Student: A tryptophan in a loop stands out at this site on the target, a MepB family protein. Here are the sequences, beginning with the target: MTNSDVTKYKSLSLFKKTFPYIPNEAIEIEIWNTEYEAMNLYMNGKYYKSRLAKKTPKKAGYFVAIWHKNPENKNVPFKYEESPDILVINVIDNNHKGQFKFPKDMLRNKGIVQSQNYKGKMALRVYPDWEQQLNKTALATQKWQSKYFEDLSDDD

And the starting minibinder: QEDEEDREEIMEMAEKYLRRIAKAKGLNPPSEDRAFDFLLEIMDDGDPNPQDVLDALSQFINKLAAQ

Predicted starting complex, target first:
């Protein structure tokens, strides 16, 4: 029984700014992408999938894996039918903290999950509003991601 | 498309190669999934600077050596 292990996830602190109490039975620890605090949360009738993105040294933005294994044990993107109502990508970087909340329709429309029109992705790079001096591609990504980003940084 | 399928195949081959290098250096080899994520991280923007790739590989090997 490993219920106490999930309470050590840093990303839960960001969820608690919106949901002050999260019962343990609402949380399902995922068996893959564990380096990114991978978990599912079932709250208020909605399915959230959560990740904590990691800083890439000497590169802008934060990286996170979002694959699972198919029956042939190969890493594949999530299918639209399996996707959450909201994919939450948390970022915690000292005083800079925030959440990207990507709704299910956007996951399909941006080709993040596998659907009829898209193969889907196995990873994401996210660019919070505090990231600056981005190259052209990263800036375009930040621009559309900004719509879904909530800055939760501490006031220090 | 076919270019993305070829890229995925190349990444799988590269992750197996990275694991063999770690083992040959007497390090605990990373899991296949850890190596896969690392390669996705350095290649996900499509045009990695070669020096940044070398720096990232060095840092990854150093983290393995510290474990």
């Amino acid at each position: 029984m490993t219920n106490s292990d999930v309470t050590k996830y840093k990303s839960l602190s960001l969820f608690k700014k919106t949901f002050p109490y999260i019962p343990n039975e609402a949380i399902e620890i995922e068996i893959w992408n564990t380096e990114y605090e991978a978990m599912n949360l079932y709250m208020n009738g909605k399915y959230y999938k959560s990740r904590l993105a990691k800083k890439t040294p000497k590169k802008a933005g934060y990286f996170v894996a979002i694959w699972h294994k198919n029956p042939e044990n190969k890493n594949v993107p999530f299918k639209y039918e399996e996707s959450p109502d909201i994919l939450v990508i948390n970022v915690i970087d000292n005083n800079h903290k925030g959440q990207f909340k990507f709704p299910k329709d956007m996951l399909r429309n941006k080709g993040i999950v596998q659907s009829q029109n898209y193969k889907g992705k196995m990873a994401l790079r996210v660019y919070p509003d505090w990231e600056q001096q981005l190259n052209k591609t990263a800036l375009a990504t930040q621009k559309w991601q900004s719509k879904y980003f909530e800055d939760l940084s501490d006031d220090d | 498309q076919e270019d993305e399928e070829d890229r995925e195949e190349i990444m799988e081959m590269a992750e197996k190669y990275l694991r063999r290098i770690a083992k040959a250096k007497g390090l605990n080899p990373p899991s296949e999934d850890r190596a896969f994520d690392f390669l996705l991280e350095i290649m996900d923007d499509g045009d990695p600077n070669p020096q940044d790739v070398l720096d990232a590989l060095s840092q990854f090997i150093n983290k393995l050596a510290a474990q």

How do they meet?

Tutor: Every structure and outcome here is a computed prediction, and none comes from an experiment. That tryptophan is the target's W67. The binder's second helix lies across it and the nearby F63 and M122, while acidic binder residues meet the target's K58, K59, K69 and R125. Each round makes one substitution in the parent sequence, the best design so far.

Student: Binder D37 hydrogen-bonds to target W67. Does D37->N make the association less stable?

Tutor: No, predicted stability is about the same, so the parent stays. N37 keeps that bond, adds bonds to target N33 and E35, and rests against Y36 and W67. Losses elsewhere, including binder E41's bond to target T56, may offset the gains.

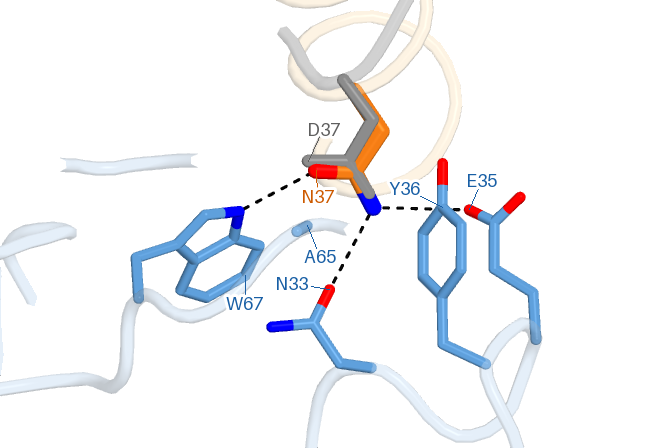
D37->N beside target N33, E35, Y36 and W67, with the old side chain gray, the new one orange and target residues blue. Throughout, dashed lines are the polar contacts of just the one model drawn; the description keeps to bonds found in a majority of the models.

Student: Binder F36 sits against target W67, N75 and M122. Suppose I say F36->W impairs recognition. True?

Tutor: True, predicted recognition is severely impaired, and we keep F36. No reliable binding arrangement emerges, so I can only suggest that the larger ring fits poorly.

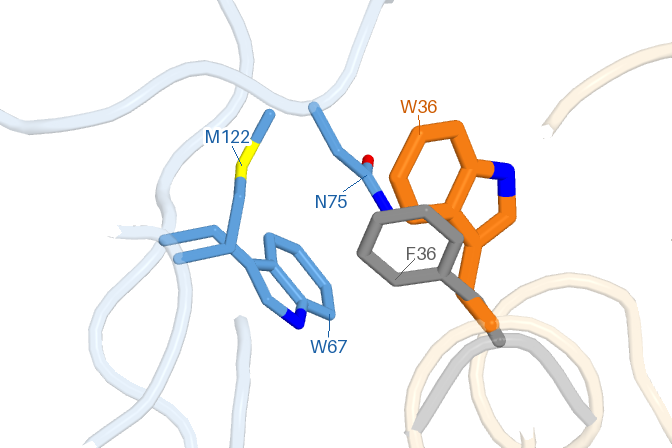
F36->W with target W67, N75 and M122.

Student: Binder E41 hydrogen-bonds to target T56, lies against T56 and F63, and has backbone-mediated bonds with K59 and R125. Does E41->Q weaken or strengthen the grip?

Tutor: It weakens the predicted grip and is dropped. The binder's placement becomes uncertain, so contacts cannot tell us why.

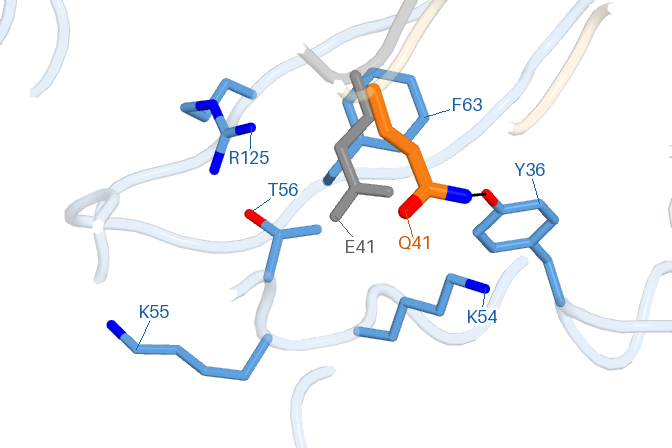
E41->Q with target Y36, K54, T56, F63 and R125.

Student: Does E41->K, replacing that same glutamate by target T56 and F63, make the association less stable?

Tutor: Yes, much less stable in the prediction, so E41 stays. Again there is no dependable pose, though a positive charge plausibly sits badly near the target's lysines and R125.

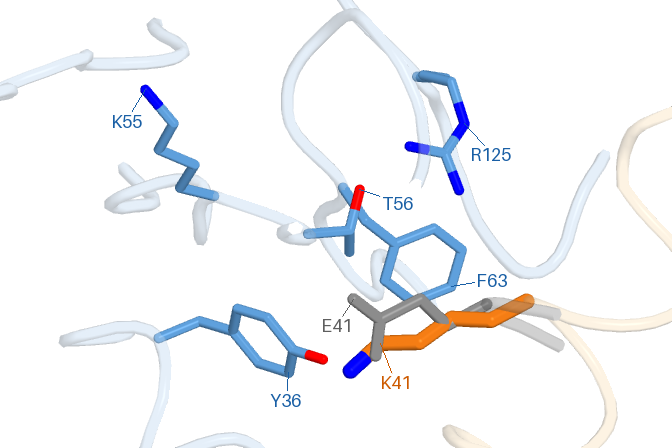
E41->K with target Y36, K55, T56, F63 and R125.

Student: Binder P29, at the start of the second helix, has no lasting target contact. Would P29->S impair recognition?

Tutor: No, predicted recognition improves greatly, and this becomes the parent sequence. S29 only grazes target K69, but the binder shifts. Its E8 gains a salt bridge to target K119, and its R19 bonds to N75 while approaching the like-charged K69. Bonds from binder D33 to N75 and E41 to T56 disappear. Removing proline's backbone constraint may allow a better overall seating.

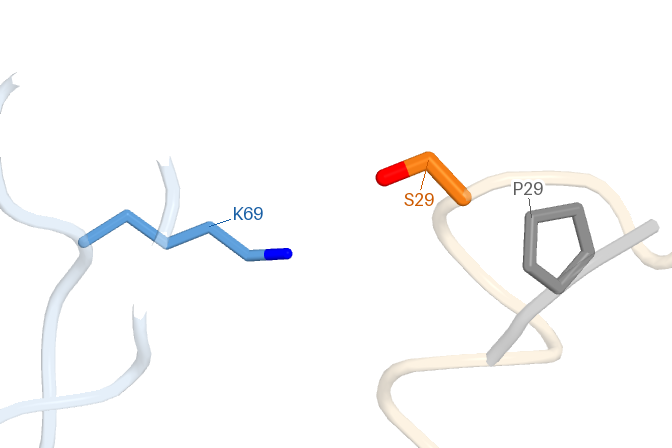
P29->S near target K69, with the old binder laid onto the new pose.

Student: Binder D33, in the second helix, leans on target W67 and forms a salt bridge with K69. Does D33->N loosen or tighten the grip?

Tutor: It loosens the predicted grip sharply, so D33 remains. The asparagine still touches W67, but offers K69 only a hydrogen bond. The pose moves, and binder D45 loses its hold on the backbone of target K58 and K59. The charge pair probably anchors the helix.

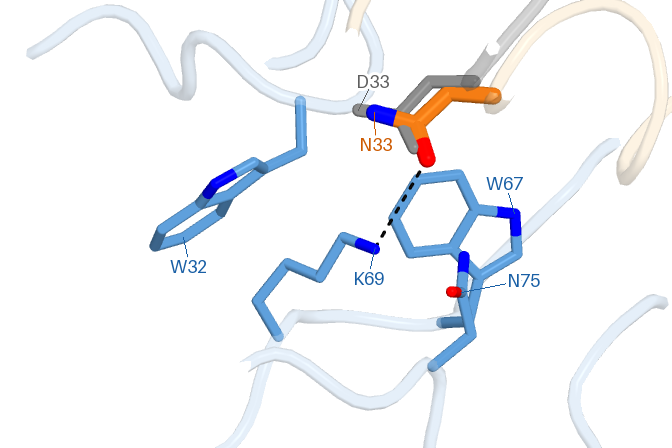
D33->N with target W32, W67, K69 and N75.

Student: In this parent, binder F36 still touches target W67, N75 and M122. Does F36->W now destabilize the association?

Tutor: Yes, by a large predicted margin, and it is discarded. The new ring touches N75 and M122 but loses W67, while binder E8 and R19 lose their target partners. Phenylalanine seems the better size for this space.

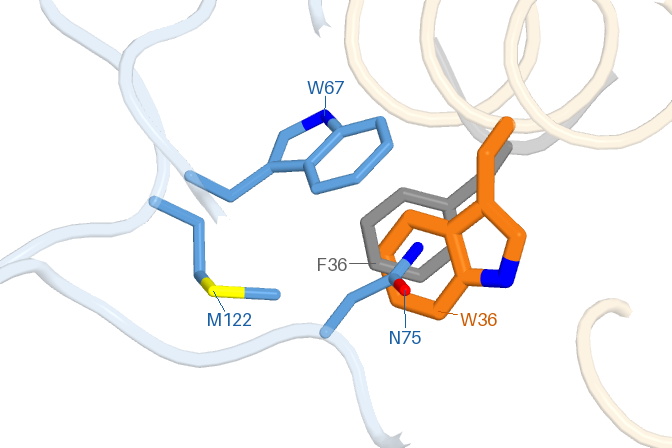
F36->W in the S29 binder, with target W67, N75 and M122.

Student: Binder E8, in the first helix, forms a salt bridge with target K119. My claim is that E8->D impairs recognition. True?

Tutor: Not true; predicted recognition holds steady, and the parent is unchanged. The shorter acid still reaches K119, so either length appears to serve.

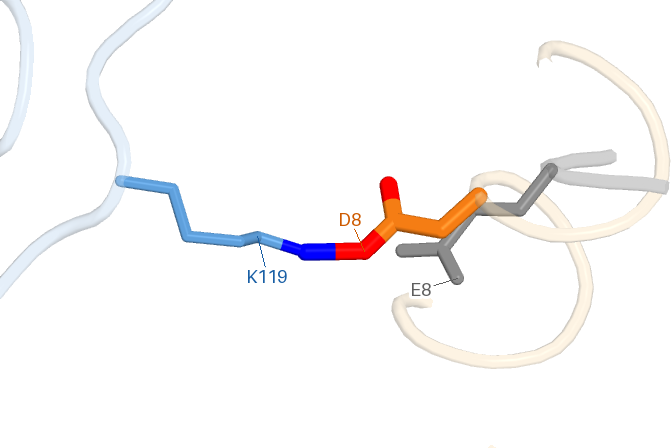
E8->D with target K119.

Student: Binder E41 now hydrogen-bonds to target Y36, pairs with K54 and touches F63. Does E41->I weaken or strengthen the grip?

Tutor: It greatly weakens the predicted grip, so we leave it behind. I41 lies against T56 and F63 but gives up the polar contacts. Binder D37 ends up near the like-charged target E35, and D45 loses its bonds to the K58 and K59 backbone. Isoleucine branches close to the main chain, which may make it awkward here.

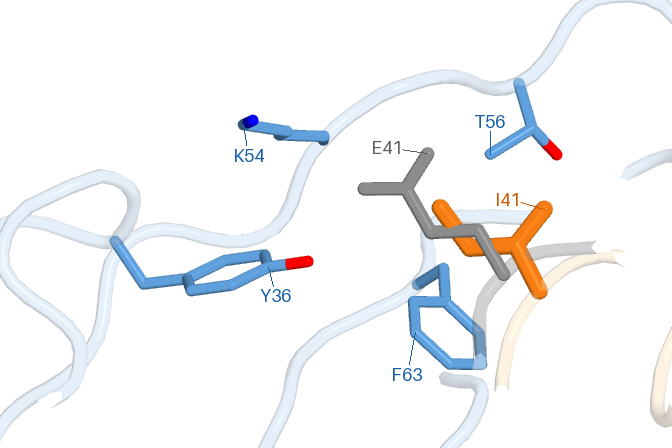
E41->I with target Y36, K54, T56 and F63.

Student: Binder D37 currently rests on target Y36 and W67, hydrogen-bonding to the latter. Does D37->N make this parent's association less stable?

Tutor: No, it is predicted to become more stable, and N37 joins S29 in the parent. The amide bonds to target N33, E35 and W67 and nestles against E35, Y36 and W67. Binder D33 regains target N75, although R19 loses it, R34 loses a salt bridge to E35, and E41 comes near that same acid. A neutral hydrogen-bond donor probably suits E35 better than another negative charge. Since this substitution made little difference earlier, its value seems to depend on how the binder is seated.

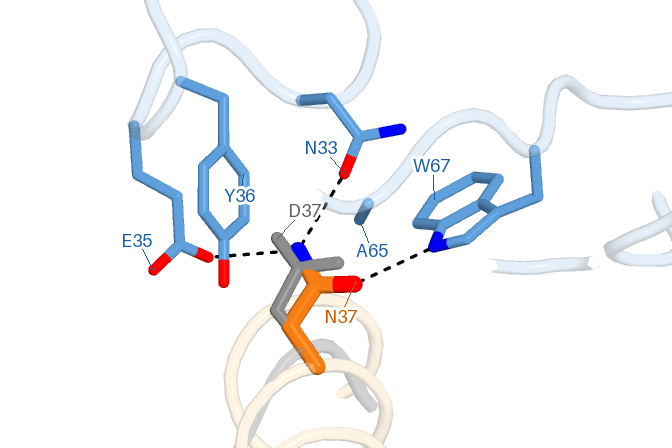
D37->N in the S29 binder, with target N33, E35, Y36 and W67.

Student: Binder E41 bonds to target Y36, pairs with K54, touches F63 and sits near the acidic E35. Is it true that E41->M impairs recognition?

Tutor: Not true; predicted recognition improves, and M41 is carried forward. It lies against target T56, P57 and F63. The polar contacts go, but so does the repulsion from E35. A flexible, unbranched, nonpolar chain may fit here in a way glutamine, lysine and isoleucine do not, though those were tried in different parents.

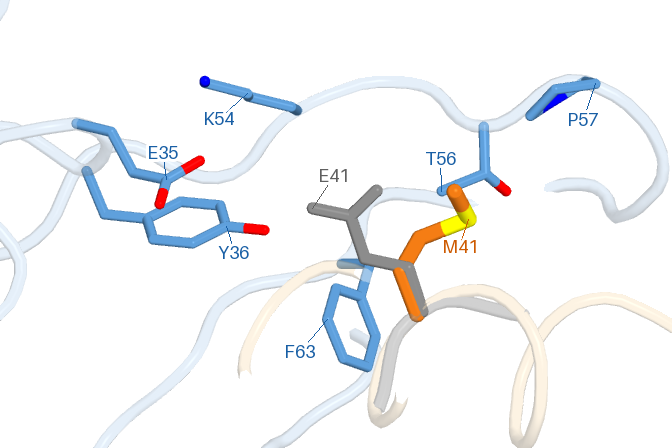
E41->M with target E35, Y36, K54, T56, P57 and F63.

Student: Binder S31, in the second helix, has no persistent target contact. Does S31->Q weaken or strengthen the grip?

Tutor: Neither, the predicted grip is essentially unchanged, and S31 stays. Q31 finds no steady partner either. Binder R19 recovers its bond to target N75, without evident benefit.

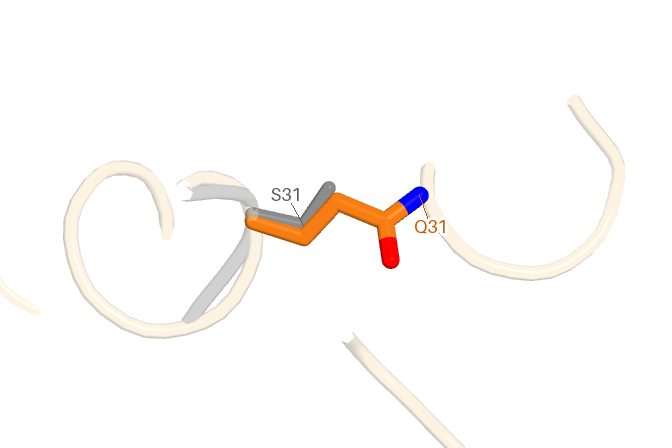
S31->Q, with no target residue close enough to draw.

Student: Binder D6, in the first helix, has no regular partner on the target. Does D6->E make the association less stable?

Tutor: No, computed stability is about level, so we retain D6. The longer acid also stays out of steady contact.

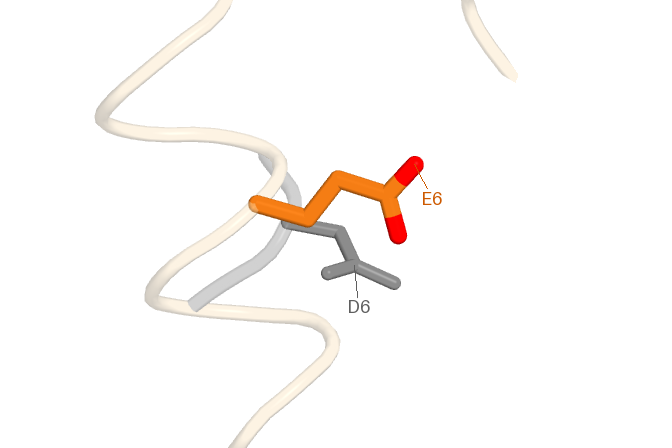
D6->E, with no target residue near enough to show.

Student: Its neighbor, binder E5, also lacks a stable target contact. Say E5->A impairs recognition. True?

Tutor: Not true; recognition is expected to stay steady, and the parent stands. Alanine makes no lasting contact, and this charge seems to matter little to the interface.

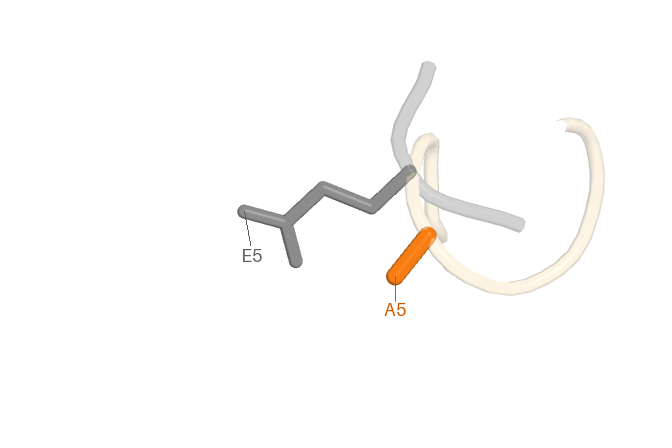
E5->A, with no target residue within drawing range.

Student: Binder D45, in the loop after the second helix, touches target T56 and K58, hydrogen-bonds to T56 and the backbone of K58 and K59, and pairs with R125. What does D45->F do to the grip?

Tutor: It weakens the predicted grip drastically, so D45 is kept. F45 merely rests on K59, though binder K23 gains a backbone-mediated bond with target K74. The ring cannot replace a carboxylate's hydrogen bonds or charge, which likely explains the loss.

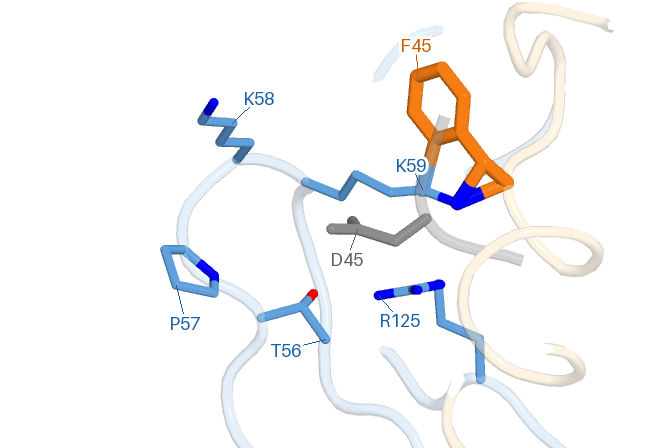
D45->F with target T56, P57, K58, K59 and R125.

Student: Binder L40, in the second helix, lies against target F63 and M122. Does L40->F make the association less stable?

Tutor: Yes, predicted stability falls, and L40 stays. F40 keeps M122 but loses F63, suggesting that the rigid ring cannot settle between them as leucine does.

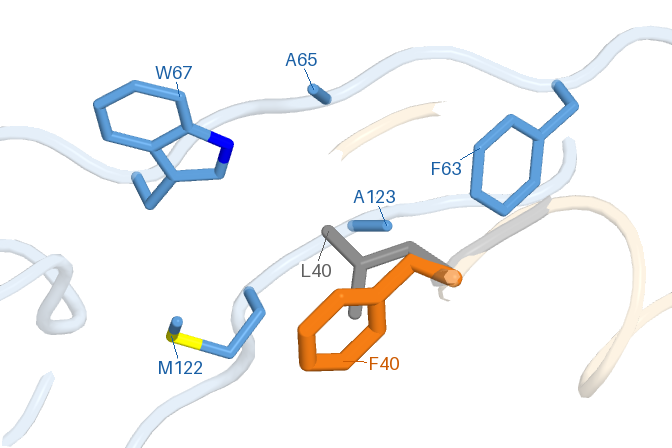
L40->F with target F63, A65, W67, M122 and A123.

Student: Which design is best overall?

Tutor: The one carrying P29->S, D37->N and E41->M, which has a confidently modelled interface and is predicted to bind far better than the start: QEDEEDREEIMEMAEKYLRRIAKAKGLNSPSEDRAFNFLLMIMDDGDPNPQDVLDALSQFINKLAAQ

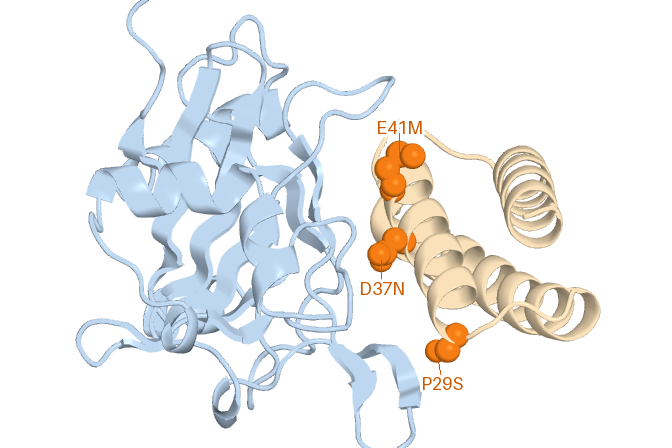
The final complex, with the target pale blue, the binder pale orange and side chains that differ from the start as orange spheres.

Student: So what does this target want from a binder?

Tutor: The predictions favor a helix with closely fitted nonpolar side chains: binder F36 against target W67 and N75, L40 against F63 and M122, and M41 against T56, P57 and F63. They favor acids at both ends, with binder D33 meeting target K69, D44 and D45 meeting R125, and D45 also holding the loop from T56 to K59. Serine at binder position 29 seems to help the seating, and with it in place, asparagine at 37 suits target N33, E35 and W67.

They disfavor larger rings at binder positions 36 and 40, neutralizing D33, replacing D45 with phenylalanine, and glutamine, lysine or isoleucine at 41. The substitutions tried at binder positions 5, 6, 8 and 31 make little predicted difference.